An alanine closes the modelled chain of this target, a DUF4287 domain-containing protein from Bacteroidota, and rests between the heavy and light chains of an antibody Fv. The rest of the site combines helical surface with loops near both ends of the target. All structures and outcomes here come from computation, with nothing measured at the bench.

Target: MNKINLTAYYATIKKKTGKTPGDFKTLAITKGYFENGILKPTIKAAEVIAWLKADFGLGHGHSLAIYHSLKEDVGQA

Starting Fv: VH: EVQLQQSGAELVKPGASVKLSCTASGFTITNYNIHWVKQRPEQGLEWIGRINTKDGDTRYDPKFQGKATITADTSSNSAYLQVSSLTSEDTAVYYCARLSYFSVRMDYWGQGTSVTVSS VL: DIQMTQTTSSLSASLGDRVTISCRASQDIRDVLNWYQQKPDGTVKLLIYYAELLQSGVPSRFSGSGSGTDYSLTISNLEQEDVATYFCQQVYKLPLTFGGGTKLEIK

Computed backbone of the complex, before any changes:
């Protein structure tokens, strides 16, 4: 899997927030974003990005990295 | 500033092979997967496959398995598409595009290379 | 394989109009859908990703919507430069697949 700056992105996110992608999944579950182990169809990318920006101060690219990690069944394009 | 520059048009005979190039400027190719897309005249877009330029892993649409070969050369900041055993069905414009991994989007495309297969 | 269908192959509209282009997936693609513009000279440009996020540098008169299997692209206040063919693409599962395209002309 070609993950340009993947290690650097998650390292920066952890430095800024203290949290890993797994931690954000737990928070997203608590927030009600998940049903039956996957993101609810009604939870759009824009909503997740807005949540991450508002509550954790993440920029757009870092928020996309977390959103991507929450969509675990996306193919390896 | 970010650009994918593709090689020039090709006129080739049936049964031959052609190798198309896609050279990146404004970014380092090993930081992105490079995808190839085919467009036949007056047709839609068909995904051929992609290469992970860091480790060389390739994935193809089954329709192109054995027909297309995607490679990369990090020293020239380039990716390549070889199309073999050419027939009239291979007459098309071929695009390369980089994929922005986290957003799964092809945010920059090359200008396309026209390949014409004629006898 | 996931099939992407754009039932409208061409449409004609006037400057200033609002048009909507539809795209349907053969199965749920969970918003992992992009929209592209291909100009008559062959130039391809990303407009929308994750169904509704606007790509940097794209005018805000372009917007995307939908979920599940049904998605659409809306172009407001049509301008002459919008003459192009528009493609949807699912990026949820390999092989990646595109809709057949919708050619937009200005009357």
């Amino acid at each position: 899997m070609n993950k340009i700056n993947l290690t650097a992105y998650y390292a920066t996110i952890k430095k800024k927030t203290g949290k890993t992608p797994g931690d954000f999944k737990t928070l997203a579950i608590t927030k009600g974003y998940f049903e039956n182990g996957i993101l609810k169809p009604t939870i759009k990318a824009a909503e997740v990005i807005a949540w991450l920006k508002a509550d954790f101060g993440l920029g757009h690219g870092h928020s996309l990295a977390i959103y991507h990690s929450l969509k675990e069944d996306v193919g390896q394009a | 500033e970010v650009q994918l520059q593709q090689s020039g048009a090709e006129l080739v005979k049936p049964g031959a092979s052609v190798k198309l190039s896609c050279t990146a400027s404004g970014f380092t190719i090993t930081n992105y997967n490079i995808h190839w897309v085919k467009q036949r005249p007056e047709q839609g877009l068909e995904w051929i496959g992609r290469i992970n330029t860091k480790d060389g892993d390739t994935r193809y649409d089954p329709k192109f398995q054995g027909k297309a070969t995607i490679t990369a050369d990090t020293s020239s900041n380039s990716a390549y598409l070889q199309v073999s055993s050419l027939t009239s069905e291979d007459t098309a414009v071929y695009y390369c595009a980089r994929l922005s991994y986290f957003s799964v989007r092809m945010d920059y495309w090359g200008q396309g290379t026209s390949v014409t297969v004629s006898s | 394989d996931i099939q992407m269908t754009q039932t409208t192959s061409s449409l004609s509209a006037s400057l200033g109009d609002r048009v909507t282009i539809s795209c349907r997936a053969s199965q749920d693609i969970r918003d992992v859908l992009n929209w592209y513009q291909q100009k008559p000279d062959g130039t391809v440009k990303l407009l929308i990703y994750y169904a509704e996020l606007l790509q940097s540098g794209v005018p805000s008169r372009f917007s995307g919507s939908g979920s599940g299997t049904d998605y659409s692209l809306t172009i407001s206040n049509l301008e002459q430069e919008d003459v192009a063919t528009y493609f949807c693409q699912q990026v949820y599962k390999l092989p990646l697949t595109f809709g057949g395209g919708t050619k937009l002309e200005i009357k």

Numbering is sequential along each chain. Antibody residues are labelled heavy or light, and all others belong to the target. Each mutant is built on and compared with the template, the best design so far.

What does heavy L99I/F102L in CDR-H3 do, together with light Y49L in the framework? The mutant is a far poorer predicted binder, with no reliable pose. In the template, heavy L99 touches A77, heavy F102 lies against L6, Y9, L64, A65 and H68, and light Y49 hydrogen-bonds to H60. Leucine offers neither an aromatic face nor a hydroxyl, though the mutations' effects cannot be separated.

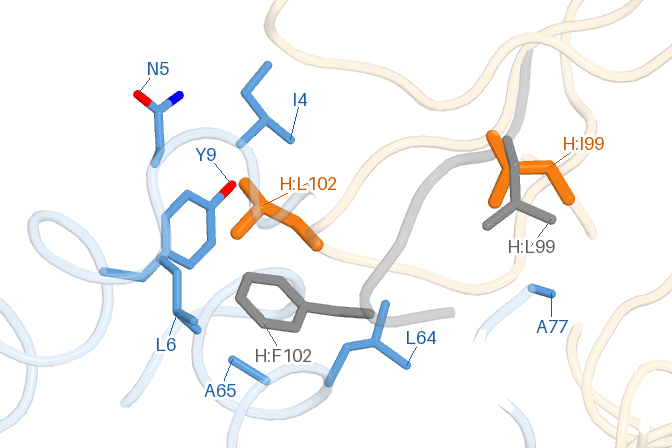
Heavy L99I/F102L overlaid on the template's pose near L6, Y9, L64 and A77, with old side chains gray, new ones orange and target residues blue. Throughout, dashed lines are the polar contacts of just the one model drawn; the text follows the consensus of the predictions, so the two can differ.

How does heavy N52F/V104N with light R30Y fare? Predicted affinity drops sharply, and the complex cannot be modelled with confidence. Both heavy residues only graze the target, whereas light R30 in CDR-L1 forms a salt bridge with D73 and hydrogen-bonds to the L39 backbone. Losing its charge is one possible cause.

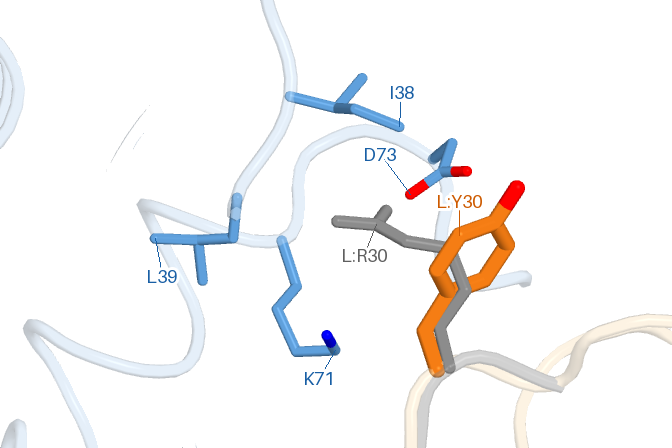
Light R30Y overlaid on the template's pose near I38, L39, K71 and D73.

What follows from heavy Y101P alone? It is far inferior by the score and yields no dependable pose. The CDR-H3 tyrosine lies against M1 and H68. Proline removes both that ring and a backbone NH, so it probably costs packing, loop shape or both.

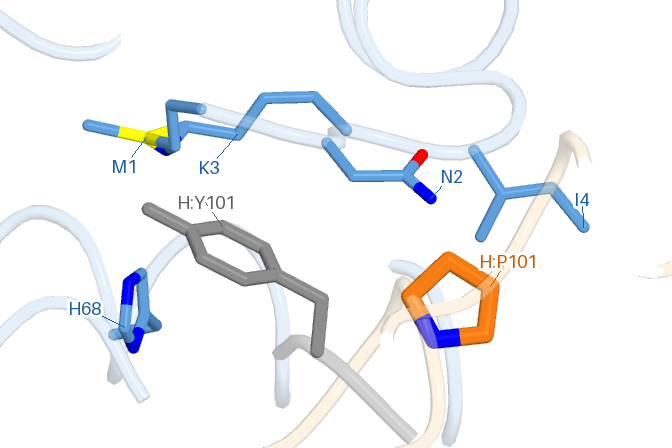
Heavy Y101P overlaid on the template's pose near M1, N2 and H68.

And heavy F102P with light V32I/E52D? The modelled interface deteriorates. The proline keeps most of the phenylalanine's partners and adds a backbone hydrogen bond to H68, but loses L6. Light I32 reaches V74, while the shorter light D52 slips off K44. No single change can be blamed.

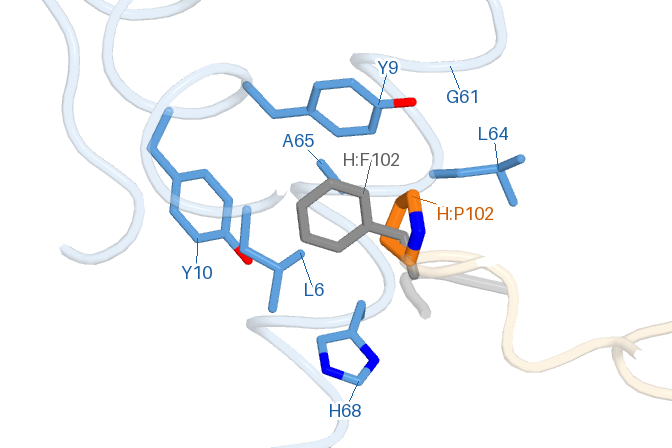
Heavy F102P near L6, Y9, L64, A65 and H68.

Where does heavy N52S with light V32Q lead? It is expected to reduce affinity greatly, and no trustworthy pose emerges. Heavy N52 merely skims M1 and N2, and light V32 skims K71 and V74. Such faint contacts do not explain the result.

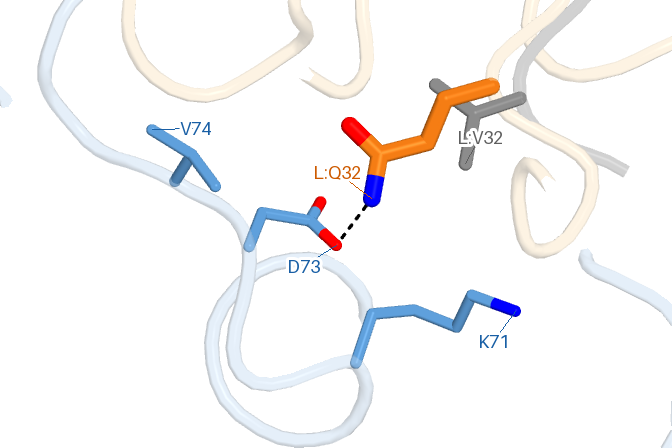
Light V32Q near K71, D73 and V74.

What happens with light Y92R in CDR-L3? Predicted affinity is about unchanged. The tyrosine hydrogen-bonds to D73, rests on D73 and V74, and pairs its backbone with G75. Arginine exchanges these for a salt bridge with D73, apparently an even trade, and the template stays.

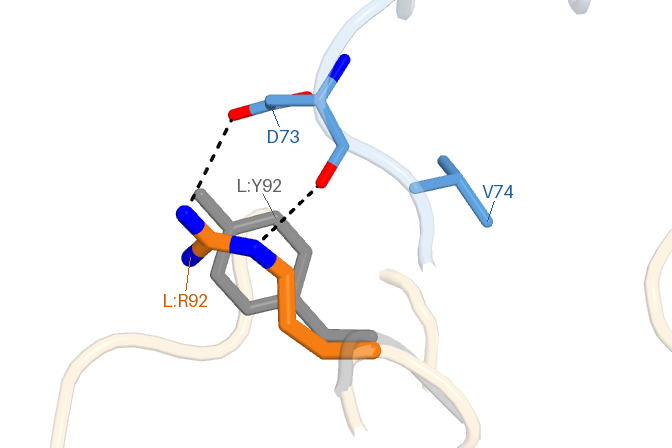
Light Y92R beside D73 and V74.

What does heavy R50G do in CDR-H2? The modelled interface deteriorates severely, leaving no credible pose. The arginine hydrogen-bonds to the Q76 backbone and lies against A77. Glycine has no side chain for either job, which suggests that holding the target's tail matters.

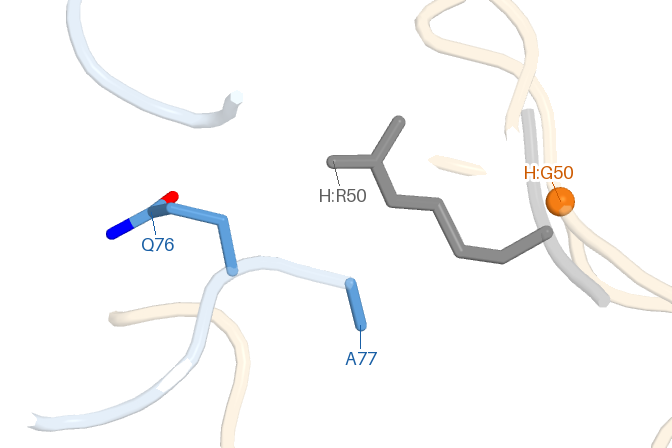
Heavy R50G near Q76 and A77.

How does light Y92R behave alongside heavy N31D in CDR-H1? This mutant is a better predicted binder and becomes the template. Light R92 again pairs with D73. Heavy N31 only brushed N2, but heavy D31 makes a backbone-to-backbone hydrogen bond with it, and heavy Y32 gains contact with M1. Since light Y92R alone was neutral, the aspartate probably contributes, by itself or in partnership.

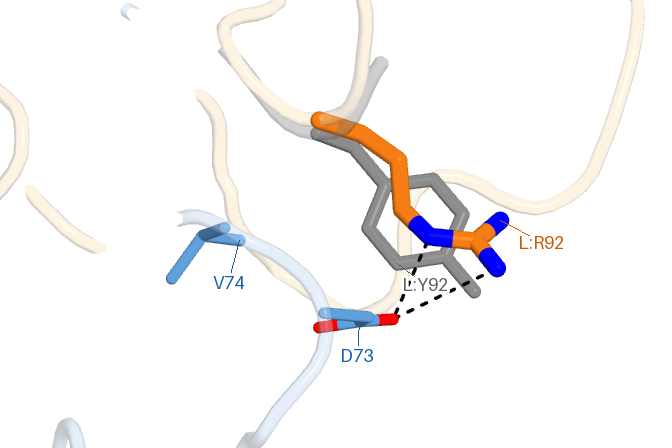
Light Y92R next to D73 and V74.

What comes of heavy K54S/F102P with light Y50V? The combination is expected to enhance affinity, and it is carried forward. Heavy P102 gives up M1 and L6, sits against Y9, G61, L64 and A65, and hydrogen-bonds to H68 through its backbone. Heavy S54 largely releases I4, and light V50 keeps Y67 while losing A45 and L64. Meanwhile, the backbone pairing of heavy D31 shifts from N2 to K3 and I4. Smaller side chains may let the target's N-terminus settle differently, but heavy F102P also appeared in a poorer mutant, so it cannot take the credit alone.

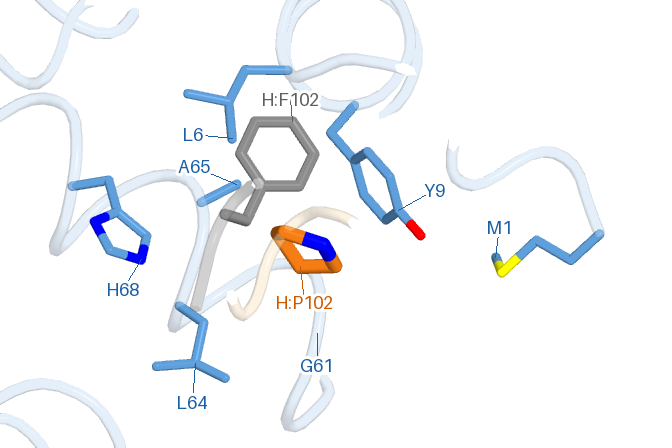
Heavy F102P among M1, L6, Y9, G61, L64, A65 and H68.

What about heavy R105G in CDR-H3? It is superior by the score and becomes the new template. Neither residue touches the target consistently, so the effect seems indirect. Heavy Y101, heavy V104 and light V32 all gain contact with V74, although hydrogen bonds to the backbones of A45, A46 and Q76 disappear. Glycine may allow the loop to relax into a closer fit.

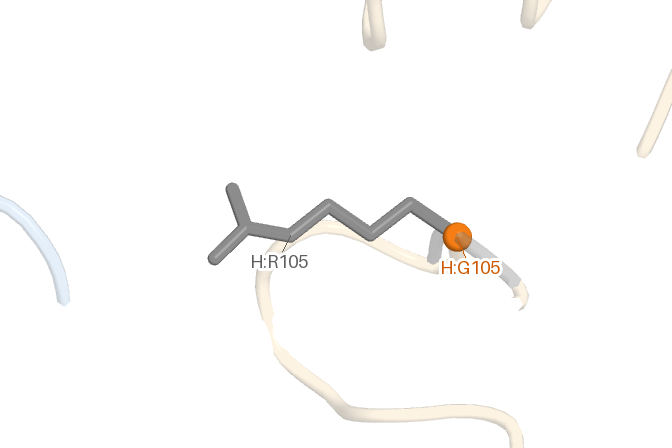
Heavy R105G, with no target residue near enough to draw.

How does heavy V104L compare with this template? The modelled interface holds level, and valine is retained. Leucine keeps H68 but loses V74, as do heavy Y101 and light V32, while heavy N33 gains A77. A larger aliphatic residue seems tolerable, and those V74 contacts alone may not account for the previous gain.

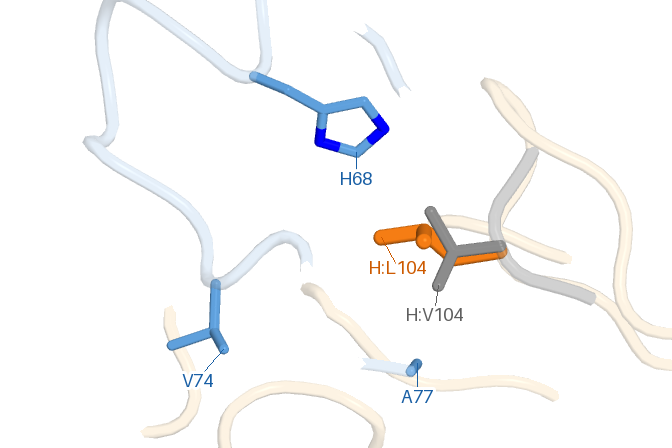
Heavy V104L near H68, V74 and A77.

What is the effect of heavy Y101F with light R30Q/V91L? The mutant is a poorer predicted binder. Heavy Y101 now nestles between the target's ends, touching K3 through L6, V74, G75 and A77. Phenylalanine preserves most of this but, lacking the hydroxyl, loses the hydrogen bond to the A77 backbone along with its packing there. Light Q30 keeps only part of the arginine's bonding to K71, and light L91 remains marginal. Either polar loss could contribute.

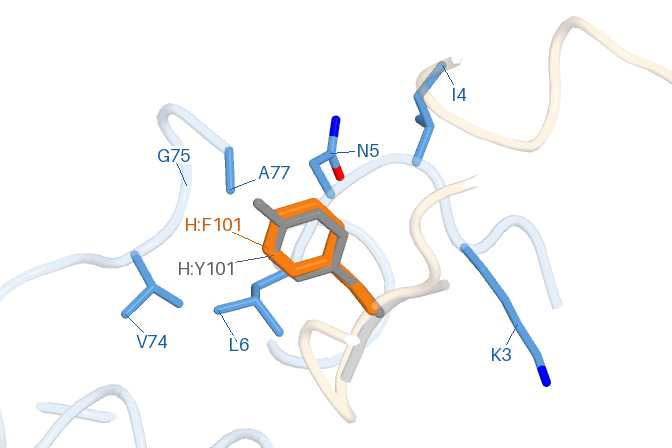
Heavy Y101F among K3, I4, N5, L6, V74, G75 and A77.

And heavy R50L/P102W with light Y49F? This is expected to reduce affinity drastically, and the pose becomes uncertain. Leucine cannot reproduce the bond from heavy R50 to Q76, nor phenylalanine the bond from light Y49 to H60. Tryptophan may also crowd the helices that heavy P102 rests on. Any of these could be responsible.

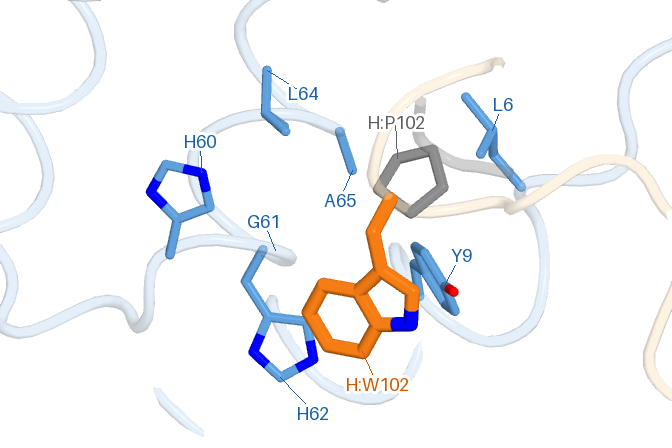
Heavy P102W near Y9, H60, G61, L64 and A65.

What does heavy S54L bring to CDR-H2? The score is essentially the same, and serine stays. Both residues just graze I4, so the added hydrophobic bulk apparently finds little to bury against.

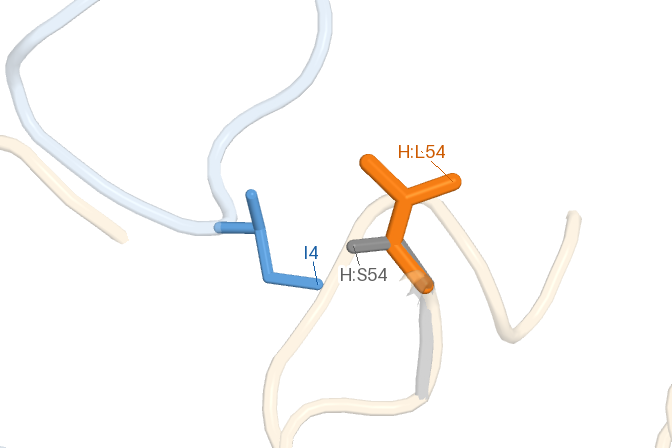
Heavy S54L beside I4.

How does heavy P102D turn out? The modelled interface deteriorates. Aspartate gains a salt bridge with K3 and hydrogen bonds to Y9, but abandons G61, L64, A65 and H68, and heavy Y101 loses its backbone bond to Y9. New polar contacts seem to be poor compensation for covering this largely nonpolar patch.

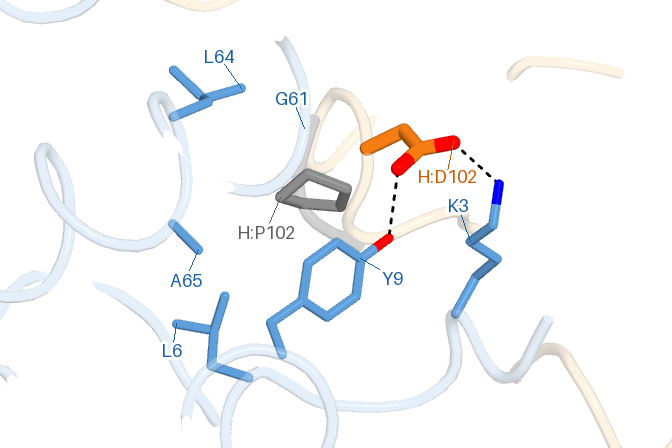
Heavy P102D near K3, Y9, G61, L64 and A65.

What changes with heavy Y32H in CDR-H1? Predicted affinity hardly moves, so the template is kept. Histidine lies against K3 just as tyrosine does, suggesting that either flat ring will serve.

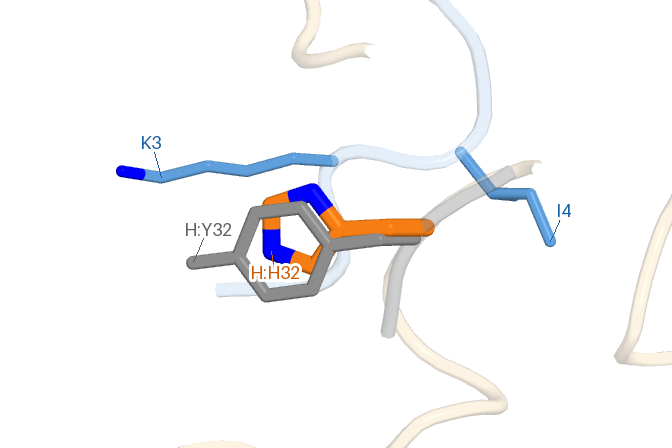
Heavy Y32H near K3 and I4.

What results from heavy S100L/V104A with light L94A? It is far inferior by the score. Heavy A104 loses H68 and V74, light A94 scarcely reaches Q76, and heavy L100 finds no stable partner where serine brushed K3. CDR-H1 also loses contacts with N2, K3 and I4. Trimming hydrophobic side chains while enlarging a loop residue may loosen the hold on both ends of the target, though no mutation is isolated.

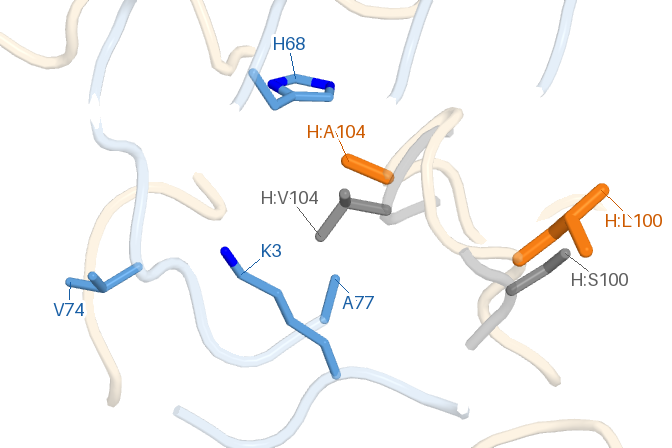
Heavy S100L/V104A near K3, H68, V74 and A77.

The best design overall carries heavy N31D/K54S/F102P/R105G and light Y50V/Y92R. It is a far better predicted binder than the starting Fv, with a confidently modelled interface.

Final Fv: VH: EVQLQQSGAELVKPGASVKLSCTASGFTITDYNIHWVKQRPEQGLEWIGRINTSDGDTRYDPKFQGKATITADTSSNSAYLQVSSLTSEDTAVYYCARLSYPSVGMDYWGQGTSVTVSS VL: DIQMTQTTSSLSASLGDRVTISCRASQDIRDVLNWYQQKPDGTVKLLIYVAELLQSGVPSRFSGSGSGTDYSLTISNLEQEDVATYFCQQVRKLPLTFGGGTKLEIK

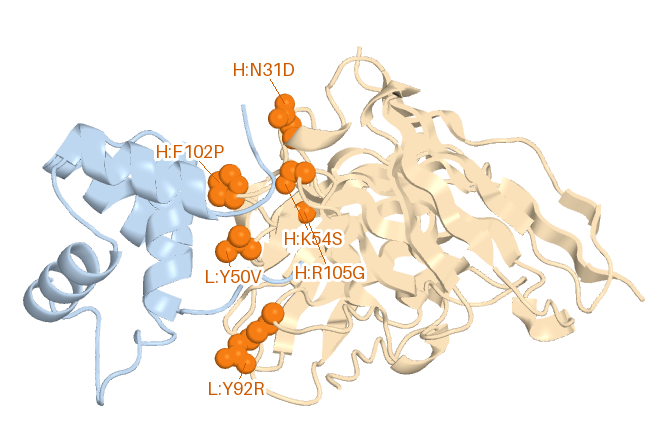
The final complex, with the target pale blue, the binder pale orange and side chains that differ from the start as orange spheres.

The predictions favor a binder that holds both ends of this target while covering the helices beside them. At the C-terminus, they favor arginine at heavy 50 for the Q76 backbone, with leucines at heavy 99 and light 94 and 96 lining the tail. At the N-terminus, heavy D31 pairs its backbone with K3 and I4, and a ring at heavy 32 covers K3. Tyrosine at heavy 101 bridges the two ends.

The patch around Y9, L64 and A65 suits a nonpolar ring at heavy 102, proline in the final context, supported by valine or leucine at heavy 104 and glycine at heavy 105. Light Y49 bonds to H60, light R30 to K71, and acidic light D31 and E52 meet K44, though none of these was tested alone. Heavy 54 and light 92 allow some choice. The predictions argue against stripping the side chain from heavy 50, placing proline at heavy 101 or putting an acid at heavy 102, and, less directly, against removing the hydroxyls of heavy Y101 and light Y49.